User: The target is a capsid protein from Eubacteriales, possibly just one domain of it, and the design is a 64-residue minibinder.

Target sequence: MDQKSDLDRLREWLGTYPGYDLAANMLVDYLDSIPGSKSLRPGGLVEISRNEDILGNVTVSNQYNFGLYIAVAKSPGDGASAAYNADWVLDFQRWVQQQSITHRAPTFGNIDQQQERIKAQNGELYDTDQDGVGLYIVALSAEFKEKYEVI

Starting binder: GLHIEYRKYTEAELRRELRRYHRRMAKENFGGLGIDFDDEEMLEDWFDPFFEFHLWKWRRALAR

What is the site like?

Model: It is mostly strands, bearing the target's Arg41, Gly43, Asn65, Tyr69, Tyr126, Leu135, Ile137 and Ala139. Beside them lie a loop around Pro35 and an acidic loop containing Asp127, Asp129 and Asp131. The binder faces this surface with two helices and some loop residues. All structures and binding effects here are model predictions, so experiments might show otherwise.

User: Each mutant is compared with the incumbent, the best design so far. Is it true, as my colleague thinks, that K57D binds more poorly?

Model: Yes, it is predicted to bind more poorly. Lys57, on the binder's second helix, forms salt bridges with the target's Asp129 and Asp131. Aspartate probably turns that attraction into repulsion, and the mutant has no reliable placement.

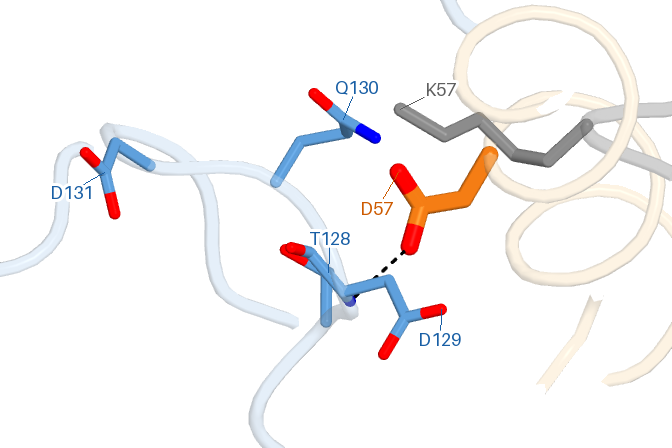
K57D near the target's Asp129 and Asp131, with the old side chain gray, the new one orange and target residues blue. These views use one predicted model apiece and draw its polar contacts as dashes; only those that persist from model to model count as bonds in the text.

User: True or false: with F30G, the binder no longer binds as well as the incumbent.

Model: True, predicted binding is far weaker. Phe30, on the binder's first helix, rests against the target's Ile137 and Ala139. Glycine removes that hydrophobic cover and may loosen the helix, leaving the binding mode uncertain.

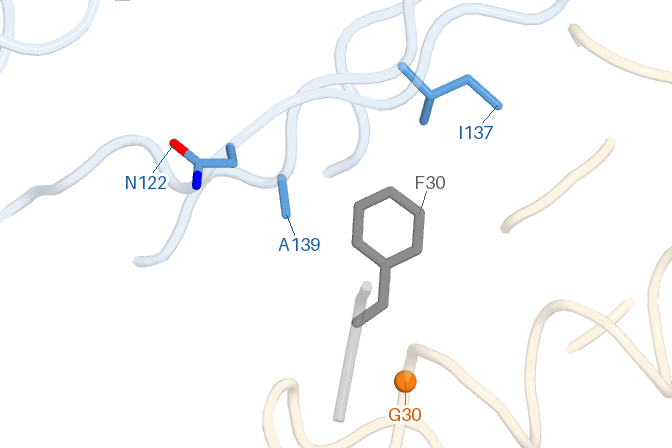
F30G with the target's Asn122, Ile137 and Ala139.

User: Does Y6Q bind more tightly than the incumbent?

Model: No, less tightly in the prediction. The binder's loop residue Tyr6 only grazes the target's Asp129, yet with glutamine no dependable arrangement emerges. So faint a contact does not explain the loss.

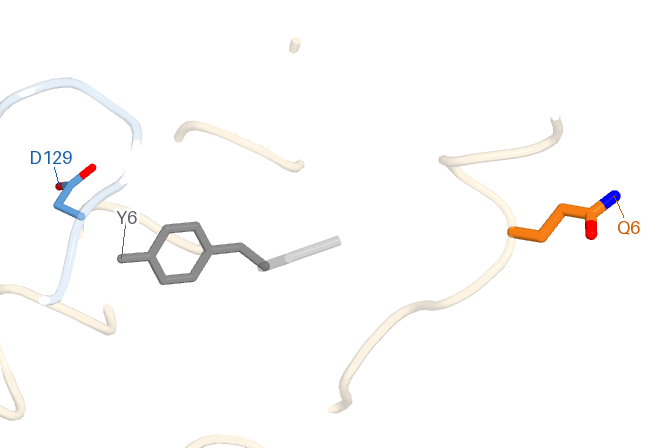
Y6Q laid onto the earlier design's pose, beside the target's Asp129.

User: My colleague expects G34D to bind more poorly. Is that so?

Model: Yes, far more poorly, as modelled. Gly34, in the loop between the binder's helices, just brushes the target's Val46, and the mutant finds no convincing position. The loop may need glycine's flexibility, or a charge may be unwelcome beside valine.

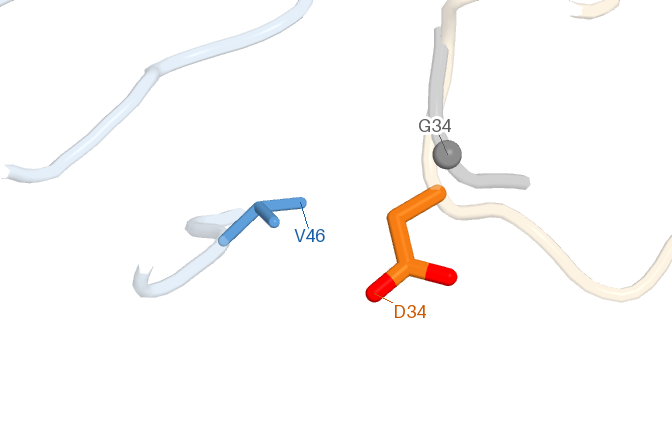
G34D next to the target's Val46.

User: True or false: H22F weakens binding relative to the incumbent.

Model: False; predicted binding is far stronger, and this mutant becomes the incumbent. His22, on the binder's first helix, touches and hydrogen-bonds to the target's Tyr126, whereas phenylalanine only skims its Tyr69 and Ile137.

Elsewhere, the binder's Tyr6 gains a hydrogen bond to the target's Thr128, while binder Ile35 and Phe53 reach target Asn65 and Gly134, respectively. Binder Met25 and Leu33 lose some contacts. The nonpolar ring may help by reseating the helices, since its own contacts are too light to explain the gain.

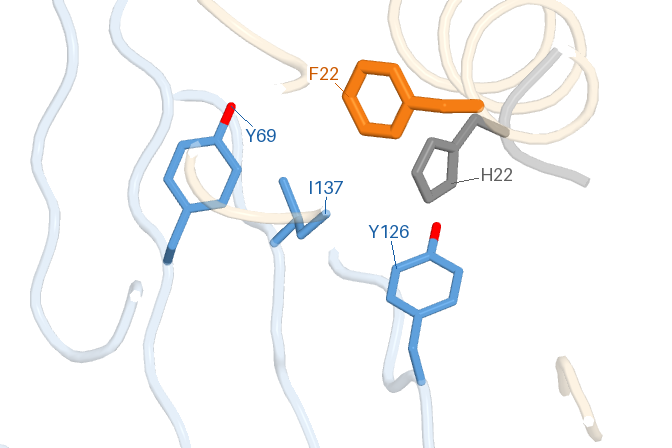
H22F with the target's Tyr69, Tyr126 and Ile137.

User: Does adding P49M give tighter binding than this incumbent?

Model: No, computed binding is much weaker. Pro49, in the binder's second helix, nestles against the target's Ser39, Arg41 and Tyr69. Methionine keeps those and also reaches Asp29, Tyr30 and Leu31. However, binder Trp56 leaves target Pro35, and binder Arg60 loses its salt bridge to target Asp131. The longer side chain plausibly pushes the helix out of place despite touching more residues.

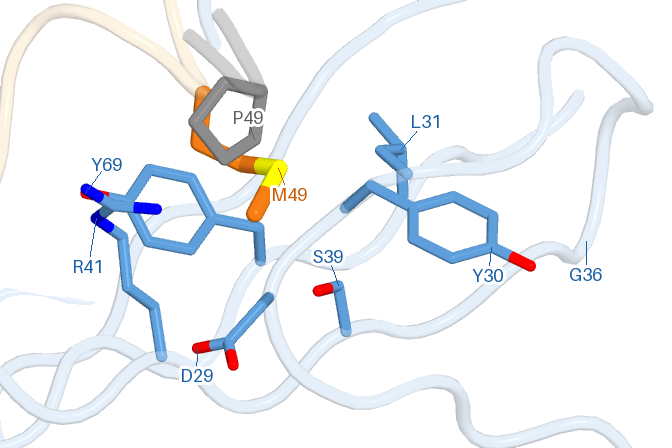
P49M among the target's Tyr30, Ser39, Arg41 and Tyr69.

User: Is my colleague right that M42L binds more poorly?

Model: No, it is predicted to bind more strongly, so the incumbent now carries H22F/M42L. Both side chains at this second-helix position lie against the target's Gly43. With leucine, the binder's Ile35 also meets that glycine and its Trp46 gains the target's Arg41 and Pro42, although binder Leu2 and His54 leave target Thr128. The branched, less flexible leucine may settle its neighbours onto the strand.

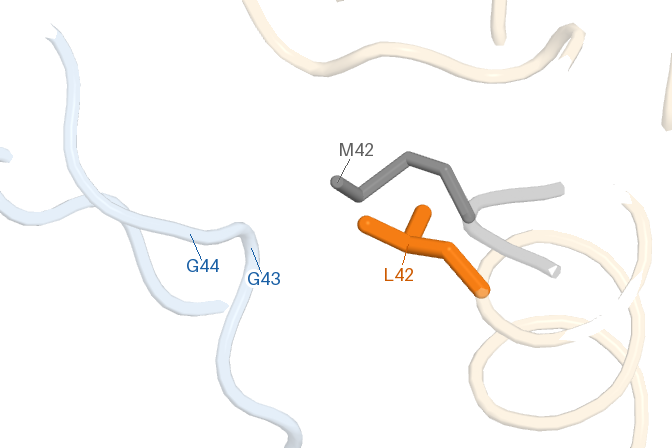
M42L beside the target's Gly43 and Gly44.

User: True or false: with W46D, the binder falls behind the incumbent.

Model: True, its predicted binding is far poorer. Trp46, on the binder's second helix, spreads over the target's Arg41, Pro42, Gly43, Phe66 and Gly67, with hydrogen bonds involving backbone at Pro42 and Tyr69. Glycines leave room for a broad ring, which a small, charged aspartate presumably cannot replace. The mutant has no trustworthy docked position.

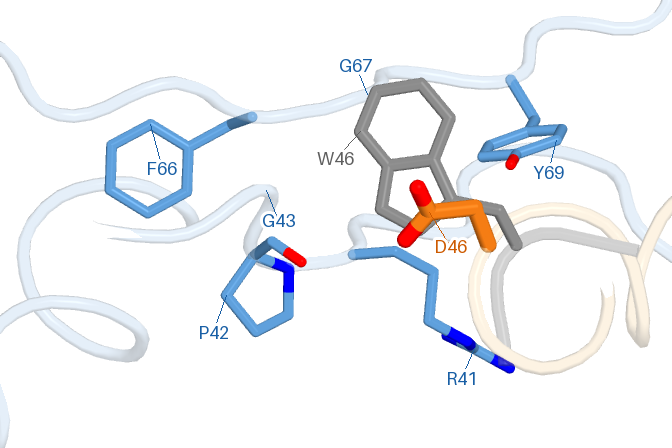
W46D laid onto the earlier design's pose, with the target's Arg41, Pro42, Gly43, Phe66, Gly67 and Tyr69.

User: Does F53L bind more tightly?

Model: No, less tightly, as computed. Phe53, further along the binder's second helix, spans the target's Ile34, Val133, Gly134 and Leu135. Leucine retains only Leu135, suggesting that this patch needs reach as well as hydrophobicity.

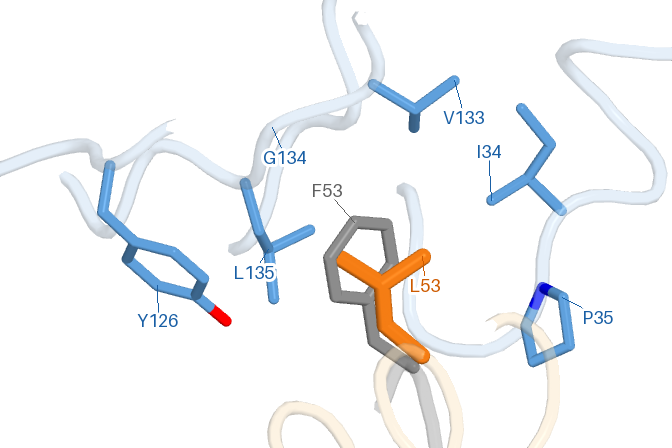
F53L with the target's Ile34, Val133, Gly134 and Leu135.

User: My colleague thinks K57E binds more poorly than the incumbent. Is that true?

Model: Yes, much more poorly in the prediction. The binder's Lys57 now forms a salt bridge with the target's Asp127, hydrogen-bonds to Thr128 and the Val133 backbone, and leans on Val133. Glutamate instead brings negative charge near the target's Asp131. Both acidic swaps point to repulsion from this loop.

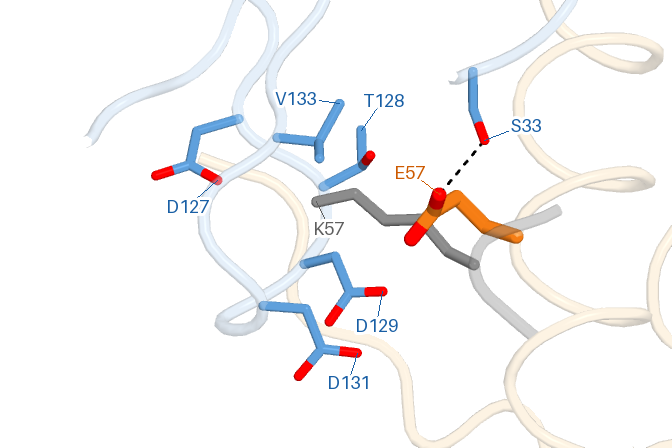
K57E near the target's Asp127, Thr128, Asp131 and Val133.

User: True or false: R64K makes the binder bind less well.

Model: False; it is expected to bind about as well, and the incumbent stays. Arg64, the binder's last residue, has only glancing contact with the target's Gln130 and Asp131. Lysine keeps the charge but makes no lasting contact, so those touches seem dispensable.

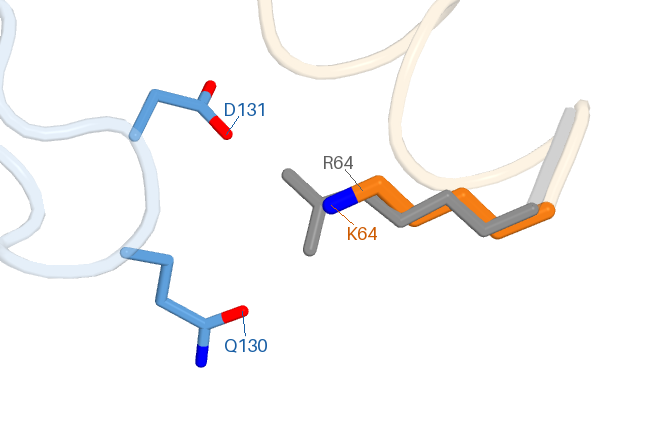
R64K with the target's Gln130 and Asp131.

User: Does L2I bind more tightly than the incumbent?

Model: No, about as tightly in the prediction, so Leu2 stays. Near the binder's N-terminus, leucine and isoleucine alike just brush the target's Asp127 and Thr128. Their different branching apparently matters little at this edge.

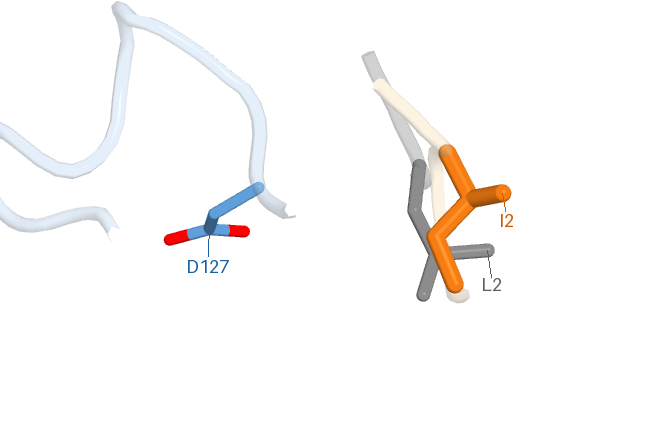
L2I beside the target's Asp127.

User: Is it true, as my colleague suspects, that F30V binds more poorly?

Model: Yes, modelled binding is weaker. The binder's Phe30 covers the target's Ile137 and Ala139, while valine only grazes Ala139. Together with the glycine mutant, this suggests that the first helix needs a large side chain to reach the strand.

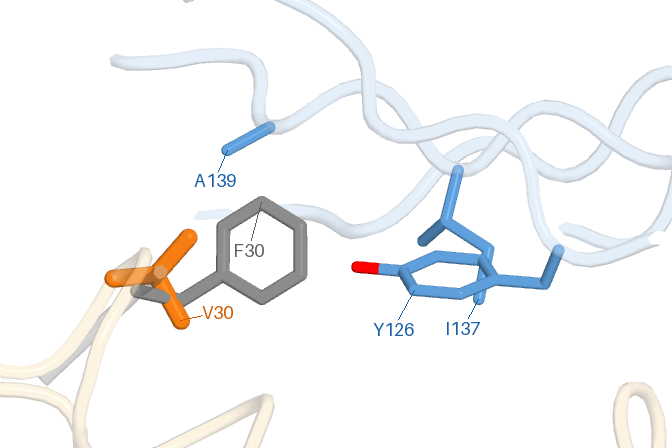
F30V with the target's Tyr126, Ile137 and Ala139.

User: True or false: with I35L, binding drops below the incumbent's.

Model: False; predicted binding is much the same, and Ile35 stays. Either residue in the binder's connecting loop sits against the target's Gly43 and Asn65, so both shapes seem to fit. Binder Leu2 and His54 regain target Thr128, and binder Lys57 touches target Asp129, without clear benefit.

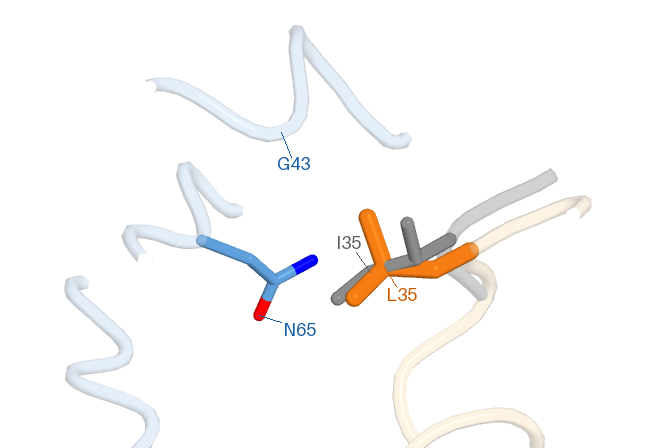
I35L against the target's Gly43 and Asn65.

User: Does D45S bind more tightly?

Model: No, about equally, as modelled, so the swap is not kept. Asp45, on the binder's second helix, lies against the target's Arg41, making a salt bridge and a backbone hydrogen bond. Serine keeps only the hydrogen bond, while binder Phe22 settles against target Ile137. Either the salt bridge adds little or the new contact offsets its loss.

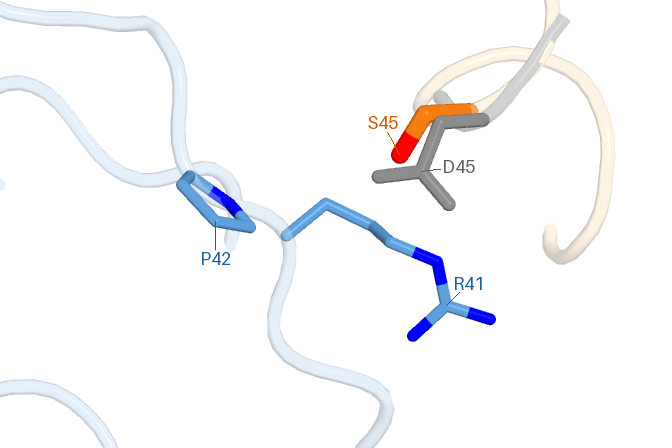
D45S with the target's Arg41 and Pro42.

User: My colleague says F50W binds more poorly. Do you agree?

Model: No, predicted binding is comparable, and the incumbent stands. Phe50, on the binder's second helix, touches the target's Tyr126, whereas tryptophan touches Ile137. Binder Phe22 also gains target Ile137, but binder Pro49 and Glu52 lose target Gly36 and Pro35, respectively. The larger ring appears to trade contacts evenly.

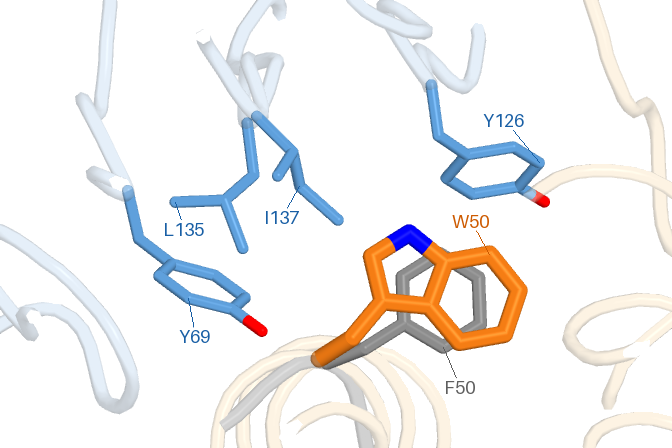
F50W among the target's Tyr69, Tyr126, Leu135 and Ile137.

User: True or false: with Y21K, the binder no longer binds as well.

Model: False; it is predicted to bind about as well, and Tyr21 stays. This residue on the binder's first helix only skims the target's Tyr126, and lysine makes no persistent contact. There is probably little to lose here.

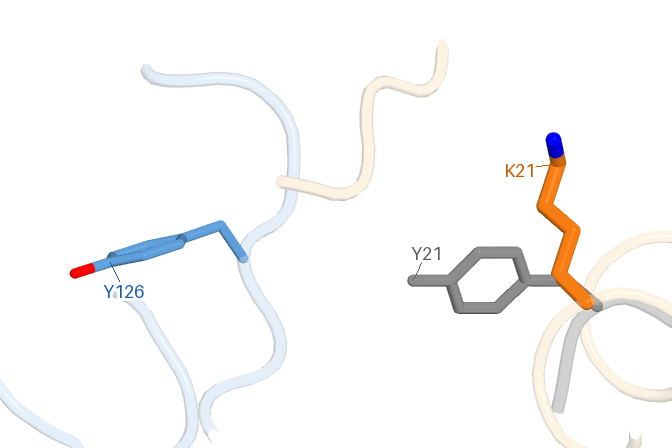
Y21K near the target's Tyr126.

User: Which design is best overall?

Model: The H22F/M42L mutant, which is predicted to bind far better than the start and has a confidently modelled interface.

Final binder: GLHIEYRKYTEAELRRELRRYFRRMAKENFGGLGIDFDDEELLEDWFDPFFEFHLWKWRRALAR

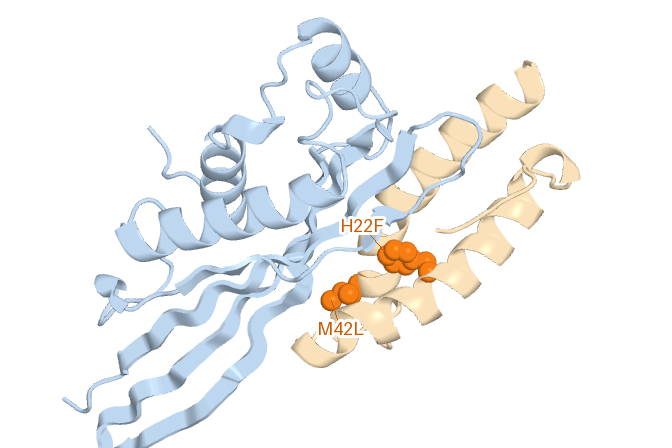
The whole final complex, with the target pale blue, the binder pale orange and side chains that differ from the start as orange spheres.

User: What does this target want from a binder?

Model: The predictions favor large aromatic side chains at three binder positions: Phe30 over the target's Ile137 and Ala139, Trp46 across its Gly43 and Gly67, and Phe53 between its Ile34 and Leu135. They also favor a positive charge at binder position 57, facing the target's acidic loop. Phenylalanine at binder position 22 and leucine at 42 seem to help by improving how other residues sit.

On the binder, the predictions argue against shrinking those three aromatics, putting an acid at 57, or making the swaps P49M, G34D and Y6Q, even though Gly34 and Tyr6 start with only faint contacts. Binder positions 2, 21, 35, 45, 50 and 64 each tolerate the one swap tried, with no clear predicted gain.